# Nanobody mutations at the interface with excinuclease ABC subunit C

The target was bacterial excinuclease ABC subunit C, possibly a single domain of it.

Target sequence: MFYVYILLCSDGHLYAGFTEDLRSRLAKHEQGEIRSTKTRLPVKLVFFEGYINKYDALRREKYFKTSKGKTSLRTMLIETLG

Starting nanobody, numbered sequentially rather than by an antibody scheme: QVQLVESGGGLVQAGGSLRLSCAASGRTFSIDIMGWFRQAPGKEREFVAAINLSGGRTYYADSVKGRFTISRDNAKNTVYLQMNSLKPEDTAVYYCAASDKNRLSVYGGIYSYWGQGTQVTVSS

Computed backbone of the complex, before any changes:
Amino acid sequence: MFYVYILLCSDGHLYAGFTEDLRSRLAKHEQGEIRSTKTRLPVKLVFFEGYINKYDALRREKYFKTSKGKTSLRTMLIETLG
Amino acid sequence: QVQLVESGGGLVQAGGSLRLSCAASGRTFSIDIMGWFRQAPGKEREFVAAINLSGGRTYYADSVKGRFTISRDNAKNTVYLQMNSLKPEDTAVYYCAASDKNRLSVYGGIYSYWGQGTQVTVSS
């Protein structure tokens, strides 16, 4: 299973990532081992999707990194993000 | 739903120490991270330290690493900031903040609840 996940960072940034092992990857973020989120800790997992095809997941990650993707996430997570 | 009250601020000489406390009340079961921010006059509020209440993992701004220690007492719903080797540049109002497990704030980042602040003044 291939995961696309979204973290809300301490500064309000929505970070999109890809992994085959979500639990292990989240632990690395929390431990400060991921440079792109290290300066924005602590972070919280707010959303993830699972795909059986790697390239469907990668395309989805790319979408969530765009401005339109971020706007979609705020609508999708309207109760979580307030 | 959650109220945060800071205490322990005051006036201290450079090189000295202070211990801040933040007591949470209300629906405290709903919070999972507590932290400290500070704001000096004319400056933007900045992150100081945070702690995950369930696992105890801590986070520090580079400017305070090695000098400040955040800790918790989950039974009292209280976090502490031990501030050692204080410098005049640590002078600020210190705010406690807490993150709700299920309801976040895009404008406050992960922190949904804020205290009123406690003044820390470090004289040279």
């Amino acid at each position: 299973m291939f995961y696309v996940y979204i973290l809300l960072c301490s500064d309000g940034h929505l970070y999109a990532g890809f992994t085959e092992d979500l639990r292990s990857r989240l632990a690395k973020h929390e431990q400060g081992e991921i440079r792109s989120t290290k300066t924005r800790l602590p972070v919280k997992l707010v959303f993830f999707e699972g795909y059986i095809n790697k390239y469907d997941a990668l395309r989805r990650e790319k979408y969530f990194k765009t401005s339109k993707g971020k706007t979609s996430l705020r609508t999708m997570l309207i109760e979580t993000l307030g | 739903q959650v109220q945060l009250v800071e205490s322990g601020g005051g006036l201290v000489q450079a090189g000295g120490s202070l211990r801040l406390s933040c007591a949470a009340s209300g629906r405290t079961f709903s919070i999972d991270i507590m932290g400290w921010f500070r704001q000096a006059p004319g400056k933007e509020r900045e992150f100081v330290a945070a702690i995950n209440l369930s696992g105890g993992r801590t986070y520090y701004a580079d400017s305070v690493k090695g000098r400040f220690t955040i800790s918790r007492d989950n039974a009292k719903n209280t976090v502490y900031l031990q501030m050692n080797s204080l410098k005049p540049e640590d002078t600020a109002v210190y705010y406690c903040a807490a993150s709700d497990k299920n309801r976040l704030s895009v404008y406050g980042g992960i922190y949904s609840y804020w205290g009123q602040g406690t003044q820390v003044t470090v004289s040279s």

All structures and outcomes described here were predicted by a model, and none was measured.

## CDR3 near target L8 and K44

The first mutant carried L104P. In the starting nanobody, which served as the initial reference, L104 lay against target L8 and K44 and shared a backbone hydrogen bond with target T80. The mutation was predicted to weaken binding. The model could not place the mutant reliably, perhaps because proline, which restricts the backbone and lacks an amide hydrogen, disturbed the loop in this setting.

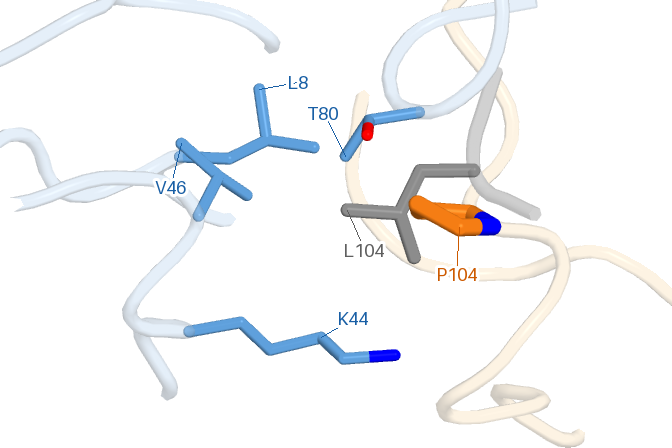
L104P near target L8, K44, V46 and T80, with the old side chain in gray, the new one in orange and target residues in blue. In every panel, a dashed line is a polar contact in that particular model; the text counts only contacts that most of the models share.

N102L and I110Q were introduced together. Binder N102 only grazed target E79 and T80, whereas I110 nestled among target L8, S10, P42 and K44. Predicted affinity decreased sharply, and no dependable binding mode emerged. A polar amide probably suited the largely nonpolar surroundings of I110 poorly, although the two mutations could not be separated.

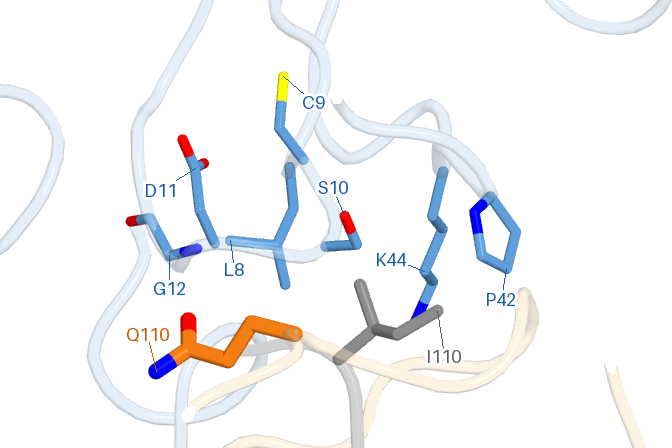
I110Q among target L8, S10, P42 and K44.

D100E lengthened an acidic binder residue that made a backbone hydrogen bond to target K44. By the model, this mutant was much less likely to bind. Its position on the target was uncertain. Since the charge was retained, the shorter aspartate may have been needed to hold the loop in shape.

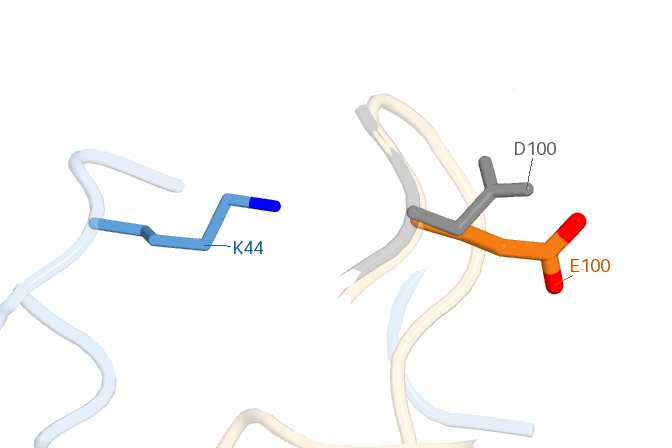
D100E beside target K44.

The next mutant combined G55S, at a CDR2 position with no lasting target contact, with L104P, again replacing the leucine that met target L8, K44 and T80. The pair was predicted to strengthen binding and became the reference. P104 rested on target L8 and T80 without the former hydrogen bond, while S55 still made no stable contact. As L104P alone had been unfavorable, the serine evidently mattered in this combination, though the contacts did not show how.

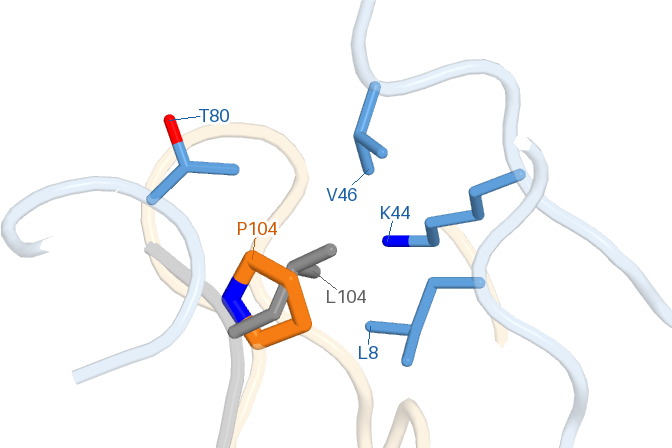
L104P with target L8, K44, V46 and T80.

S99Q and V106S altered two hydrogen-bonding residues of CDR3. S99 bonded to target K44, and V106 now paired its backbone with that of target L81. The combination was predicted to be severely damaging, and it left the complex poorly defined. Glutamine may have been too long for the serine's bond, or serine may have supported the backbone pairing less well than valine.

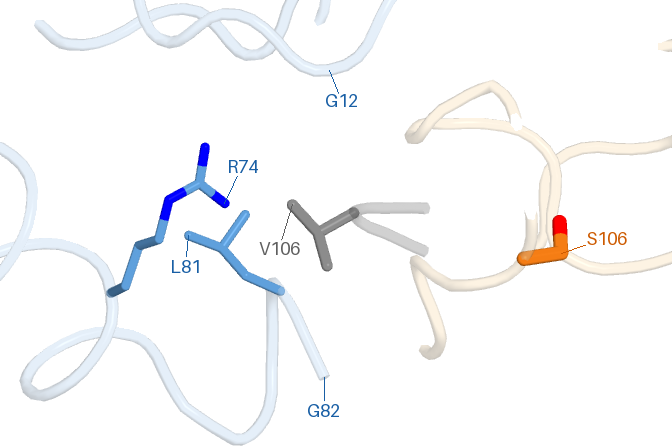
V106S, overlaid on the reference pose, near target G12, R74, L81 and G82.

## CDR2 and the surroundings of target P42

Y59L was paired with D100E. Binder Y59 lay across target L41 and P42, and D100 still made its backbone hydrogen bond to target K44. A large decrease in predicted affinity followed, with no trustworthy placement. D100E had already been very unfavorable alone, so this mutant said little about leucine at position 59.

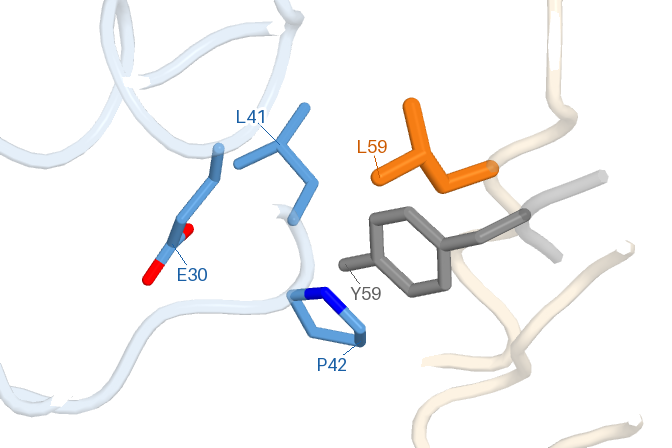
Y59L near target E30, L41 and P42.

In another mutant, D32N neutralized the CDR1 residue that formed a salt bridge with target K44, and Y59P removed the ring covering target L41 and P42. Together they were predicted to weaken binding greatly. The model found no convincing arrangement. Loss of the charge, loss of the aromatic surface or distortion of the backbone by proline could each have been responsible.

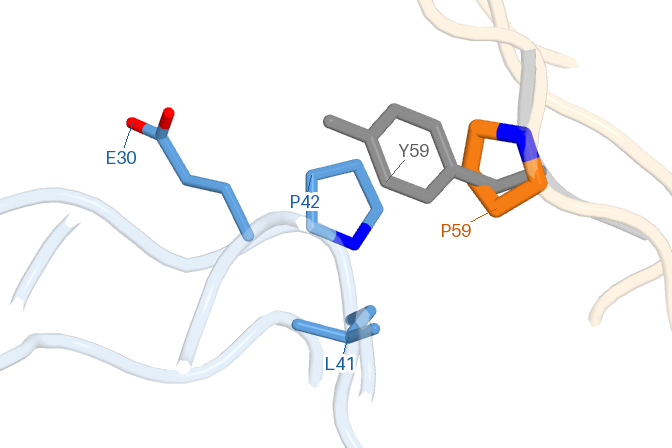
Y59P, superimposed on the reference pose, near target E30, L41 and P42.

I110T kept a branched side chain at the binder position that touched target L8, S10, P42 and K44, but made it smaller and more polar. The model judged binding far less likely and gave no reliable complex. This single mutation suggested that the site required the nonpolar bulk of isoleucine, in keeping with the earlier glutamine mutant.

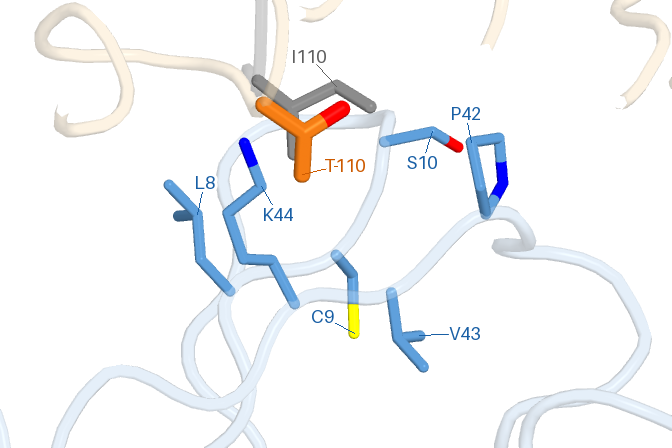
I110T with target L8, S10, P42 and K44.

Y111F removed the hydroxyl from a binder tyrosine that brushed target S10 and P42. Predicted affinity decreased. F111 retained only a faint contact with target S10, while binder F47 came to rest on target P42. The hydroxyl may have helped to position the surrounding side chains, and the new contact apparently did not compensate.

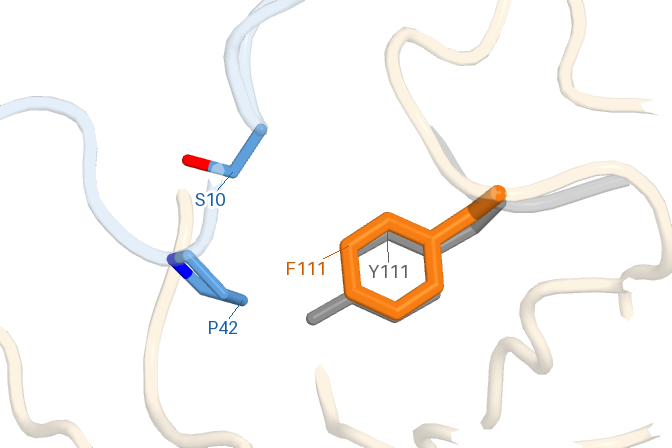
Y111F near target S10 and P42.

N102T changed a binder residue in only marginal contact with target T80. It was predicted to be tolerated, with binding essentially unchanged, and was not carried forward. T102 had no persistent target contact, which suggested that the asparagine's light touch had contributed little.

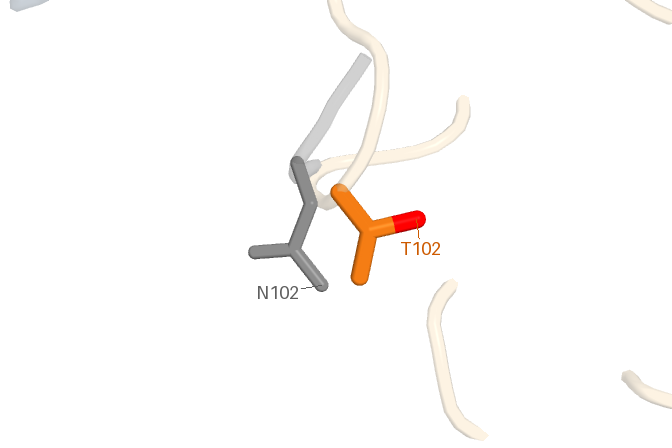
N102T, with no target residue close enough to be drawn.

A50V enlarged a small CDR2 side chain that sat directly against target P42. The mutation was predicted to be highly damaging. No binding mode could be assigned with confidence, and the likeliest explanation was that the two extra methyl groups crowded a close fit against the proline ring.

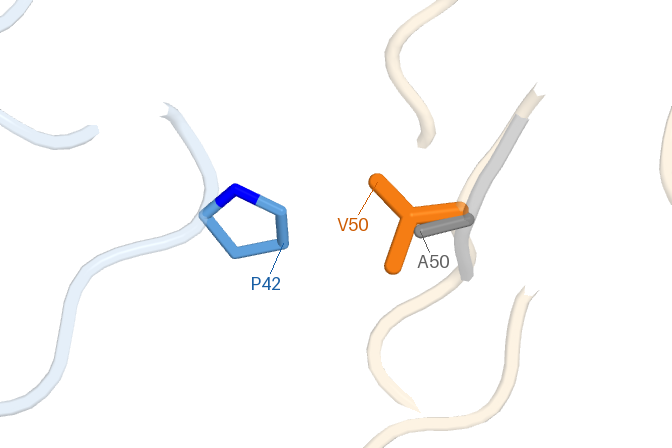
A50V, laid onto the reference pose, beside target P42.

S99G removed the binder side chain that hydrogen-bonded to target K44, while I110Y placed an aromatic ring where isoleucine had met target L8, S10, P42 and K44. This mutant was much less likely to bind, by the model. Its orientation remained unresolved. Glycine may have loosened the loop and tyrosine may have overfilled the site, but neither was tested alone.

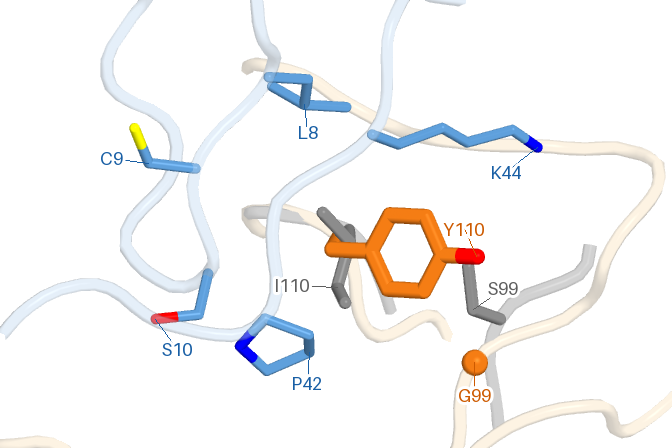
I110Y and S99G with target L8, S10, P42 and K44.

## Loop positions around the contact surface

F29D and S55D added negative charges to CDR1 and CDR2, at positions where neither original residue touched the target consistently. Predicted affinity fell steeply. The aspartates made no stable contacts either, but binder P104 lost its packing against target T80. The effect was presumably indirect, through loop conformation or overall charge.

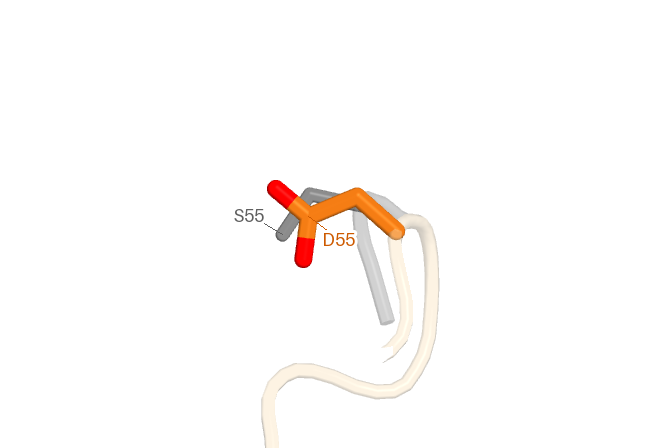
S55D, with no target residue near enough to be shown.

V106Y and I110Y put two large rings into CDR3, replacing the valine whose backbone bonded to target L81 and the isoleucine seated on target L8, S10, P42 and K44. The pair was predicted to weaken binding substantially, and the model could not settle on a complex. Both mutants containing Y110 had now fared badly, which was consistent with limited room there but did not prove it.

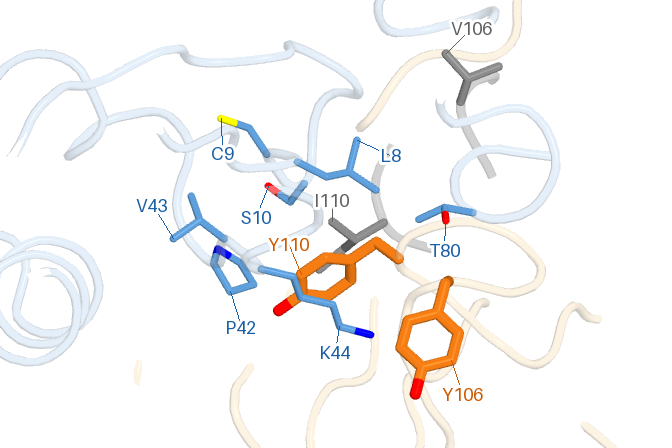
I110Y and V106Y near target L8, S10, P42, K44 and T80.

## Polar contacts and their neighbors

D32E extended the binder's salt-bridge partner for target K44 by one methylene group. Binding became far less likely in the model, which offered no secure placement. As with D100E, keeping the negative charge was insufficient, and the geometry around this lysine appeared to favor the shorter acid.

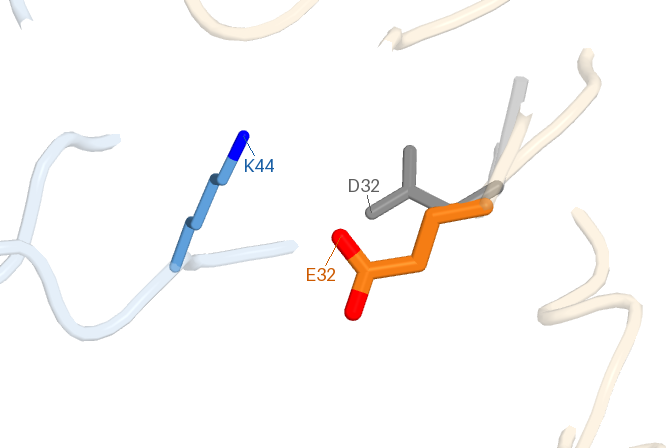
D32E beside target K44.

N102Q lengthened the binder amide that skimmed target T80. It was predicted to be advantageous, and the mutant became the reference. Q102 itself still touched target T80 only lightly, but its neighbor, binder R103, gained a salt bridge with target E79. Glutamine may therefore have acted by helping the loop present the arginine, a benefit not seen with threonine.

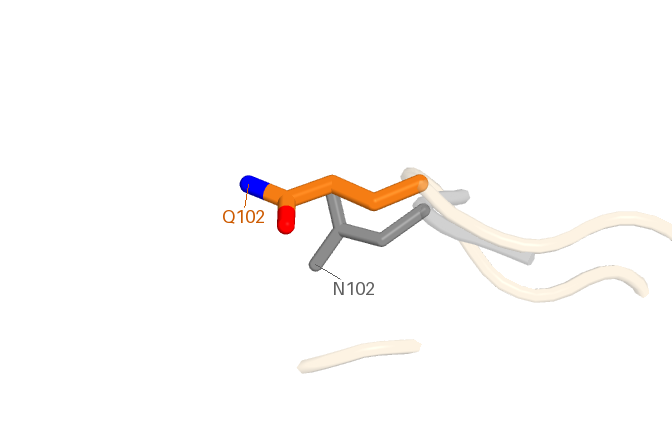
N102Q, with no target residue within drawing distance.

R103K and G109S were then combined. Binder R103 formed the salt bridge with target E79, and G109 lightly bordered the target stretch from L8 to G12. Predicted affinity decreased markedly. K103 merely grazed target E79, T80 and G82, and S109 brushed only target S10. Binder S105 gained a hydrogen bond to the backbone of target L81, while binder I110 lost its packing on target P42. The missing salt bridge was a plausible cause, although adding a side chain at position 109 may also have displaced the loop.

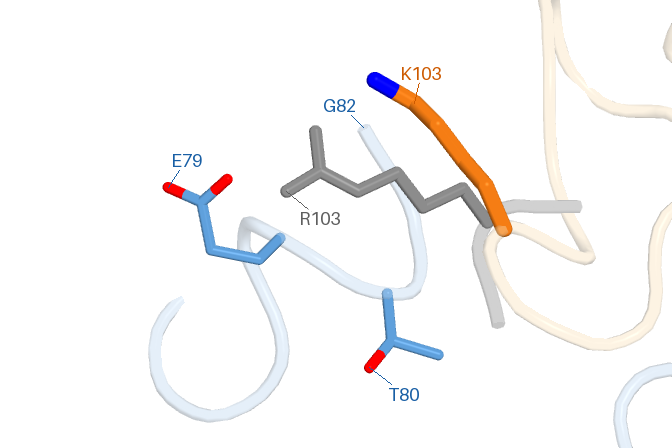
R103K near target E79, T80 and G82.

F29D returned alongside Y107L, replacing two aromatic binder residues that had no regular contact with the target. The model predicted stronger binding, and this mutant became the reference. Neither new residue engaged the target steadily, and binder I110 no longer packed on target P42, so the contacts did not explain the gain. The result did suggest that S55D, rather than F29D, had been the main liability in their earlier pairing.

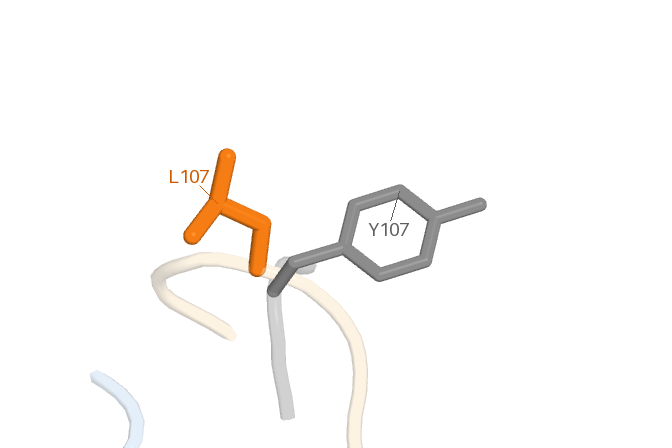
Y107L, with no target residue close enough to appear.

R57P and P104E affected both CDR2 and CDR3. Binder R57 hydrogen-bonded to the backbone of target E30 and leaned on target Q31, while P104 lay against target L8, K44 and T80. The mutant was predicted to be strongly damaging and could not be positioned reliably. Proline could not reproduce the arginine's reach, and glutamate brought a charge next to target L8, so either may have disrupted the interface.

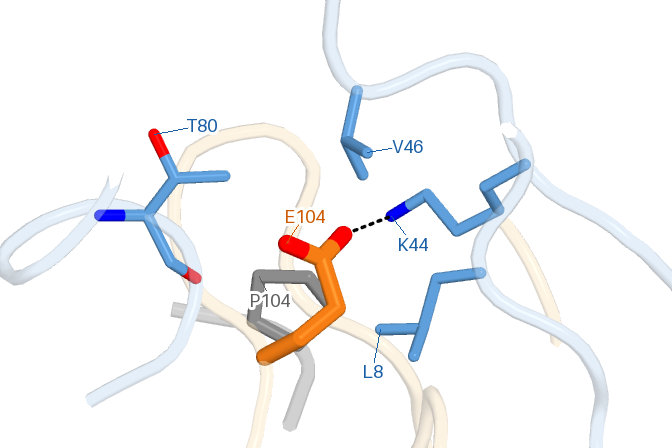
P104E with target L8, K44, V46 and T80.

## The resulting interface

The best design carried F29D, G55S, N102Q, L104P and Y107L. It was predicted to bind far more strongly than the starting nanobody, with a confidently modelled interface.

Final sequence: QVQLVESGGGLVQAGGSLRLSCAASGRTDSIDIMGWFRQAPGKEREFVAAINLSSGRTYYADSVKGRFTISRDNAKNTVYLQMNSLKPEDTAVYYCAASDKQRPSVLGGIYSYWGQGTQVTVSS

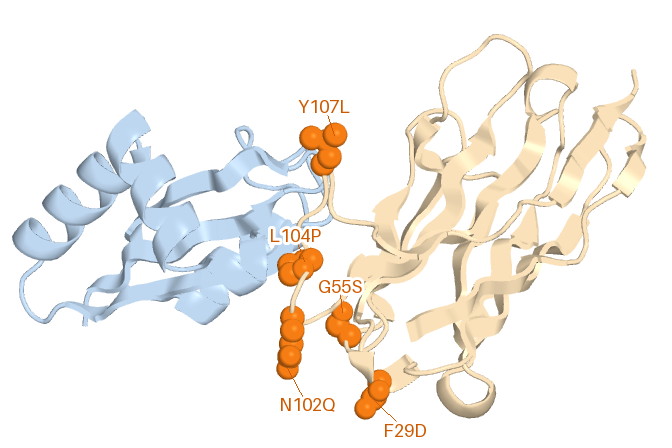
The whole final complex, with the target in pale blue, the binder in pale orange and side chains that differ from the start as orange spheres.

The predictions favored a binder that surrounded target K44 with short polar residues: D32 for the salt bridge, S99 for a hydrogen bond and D100 for a backbone hydrogen bond. Around target L8, L41 and P42, they favored closely fitted, largely nonpolar surfaces. Binder I33, a small A50 and an aromatic Y59 covered target P42, while I110 and P104 covered target L8, with the proline favored only in the company of S55.

Two binder arginines extended the modelled interface, R57 reaching target E30 and Q31 and R103 pairing with target E79. The latter salt bridge appeared once glutamine occupied position 102, and binder S105 packed on target L81 nearby.

The clearest changes to avoid, according to the model, were lengthening either aspartate near target K44, enlarging A50, replacing I110 with a smaller polar residue and removing the hydroxyl of Y111. Evidence against aspartate at binder position 55, tyrosine at 110 and lysine at 103 came only from double mutants and was less certain.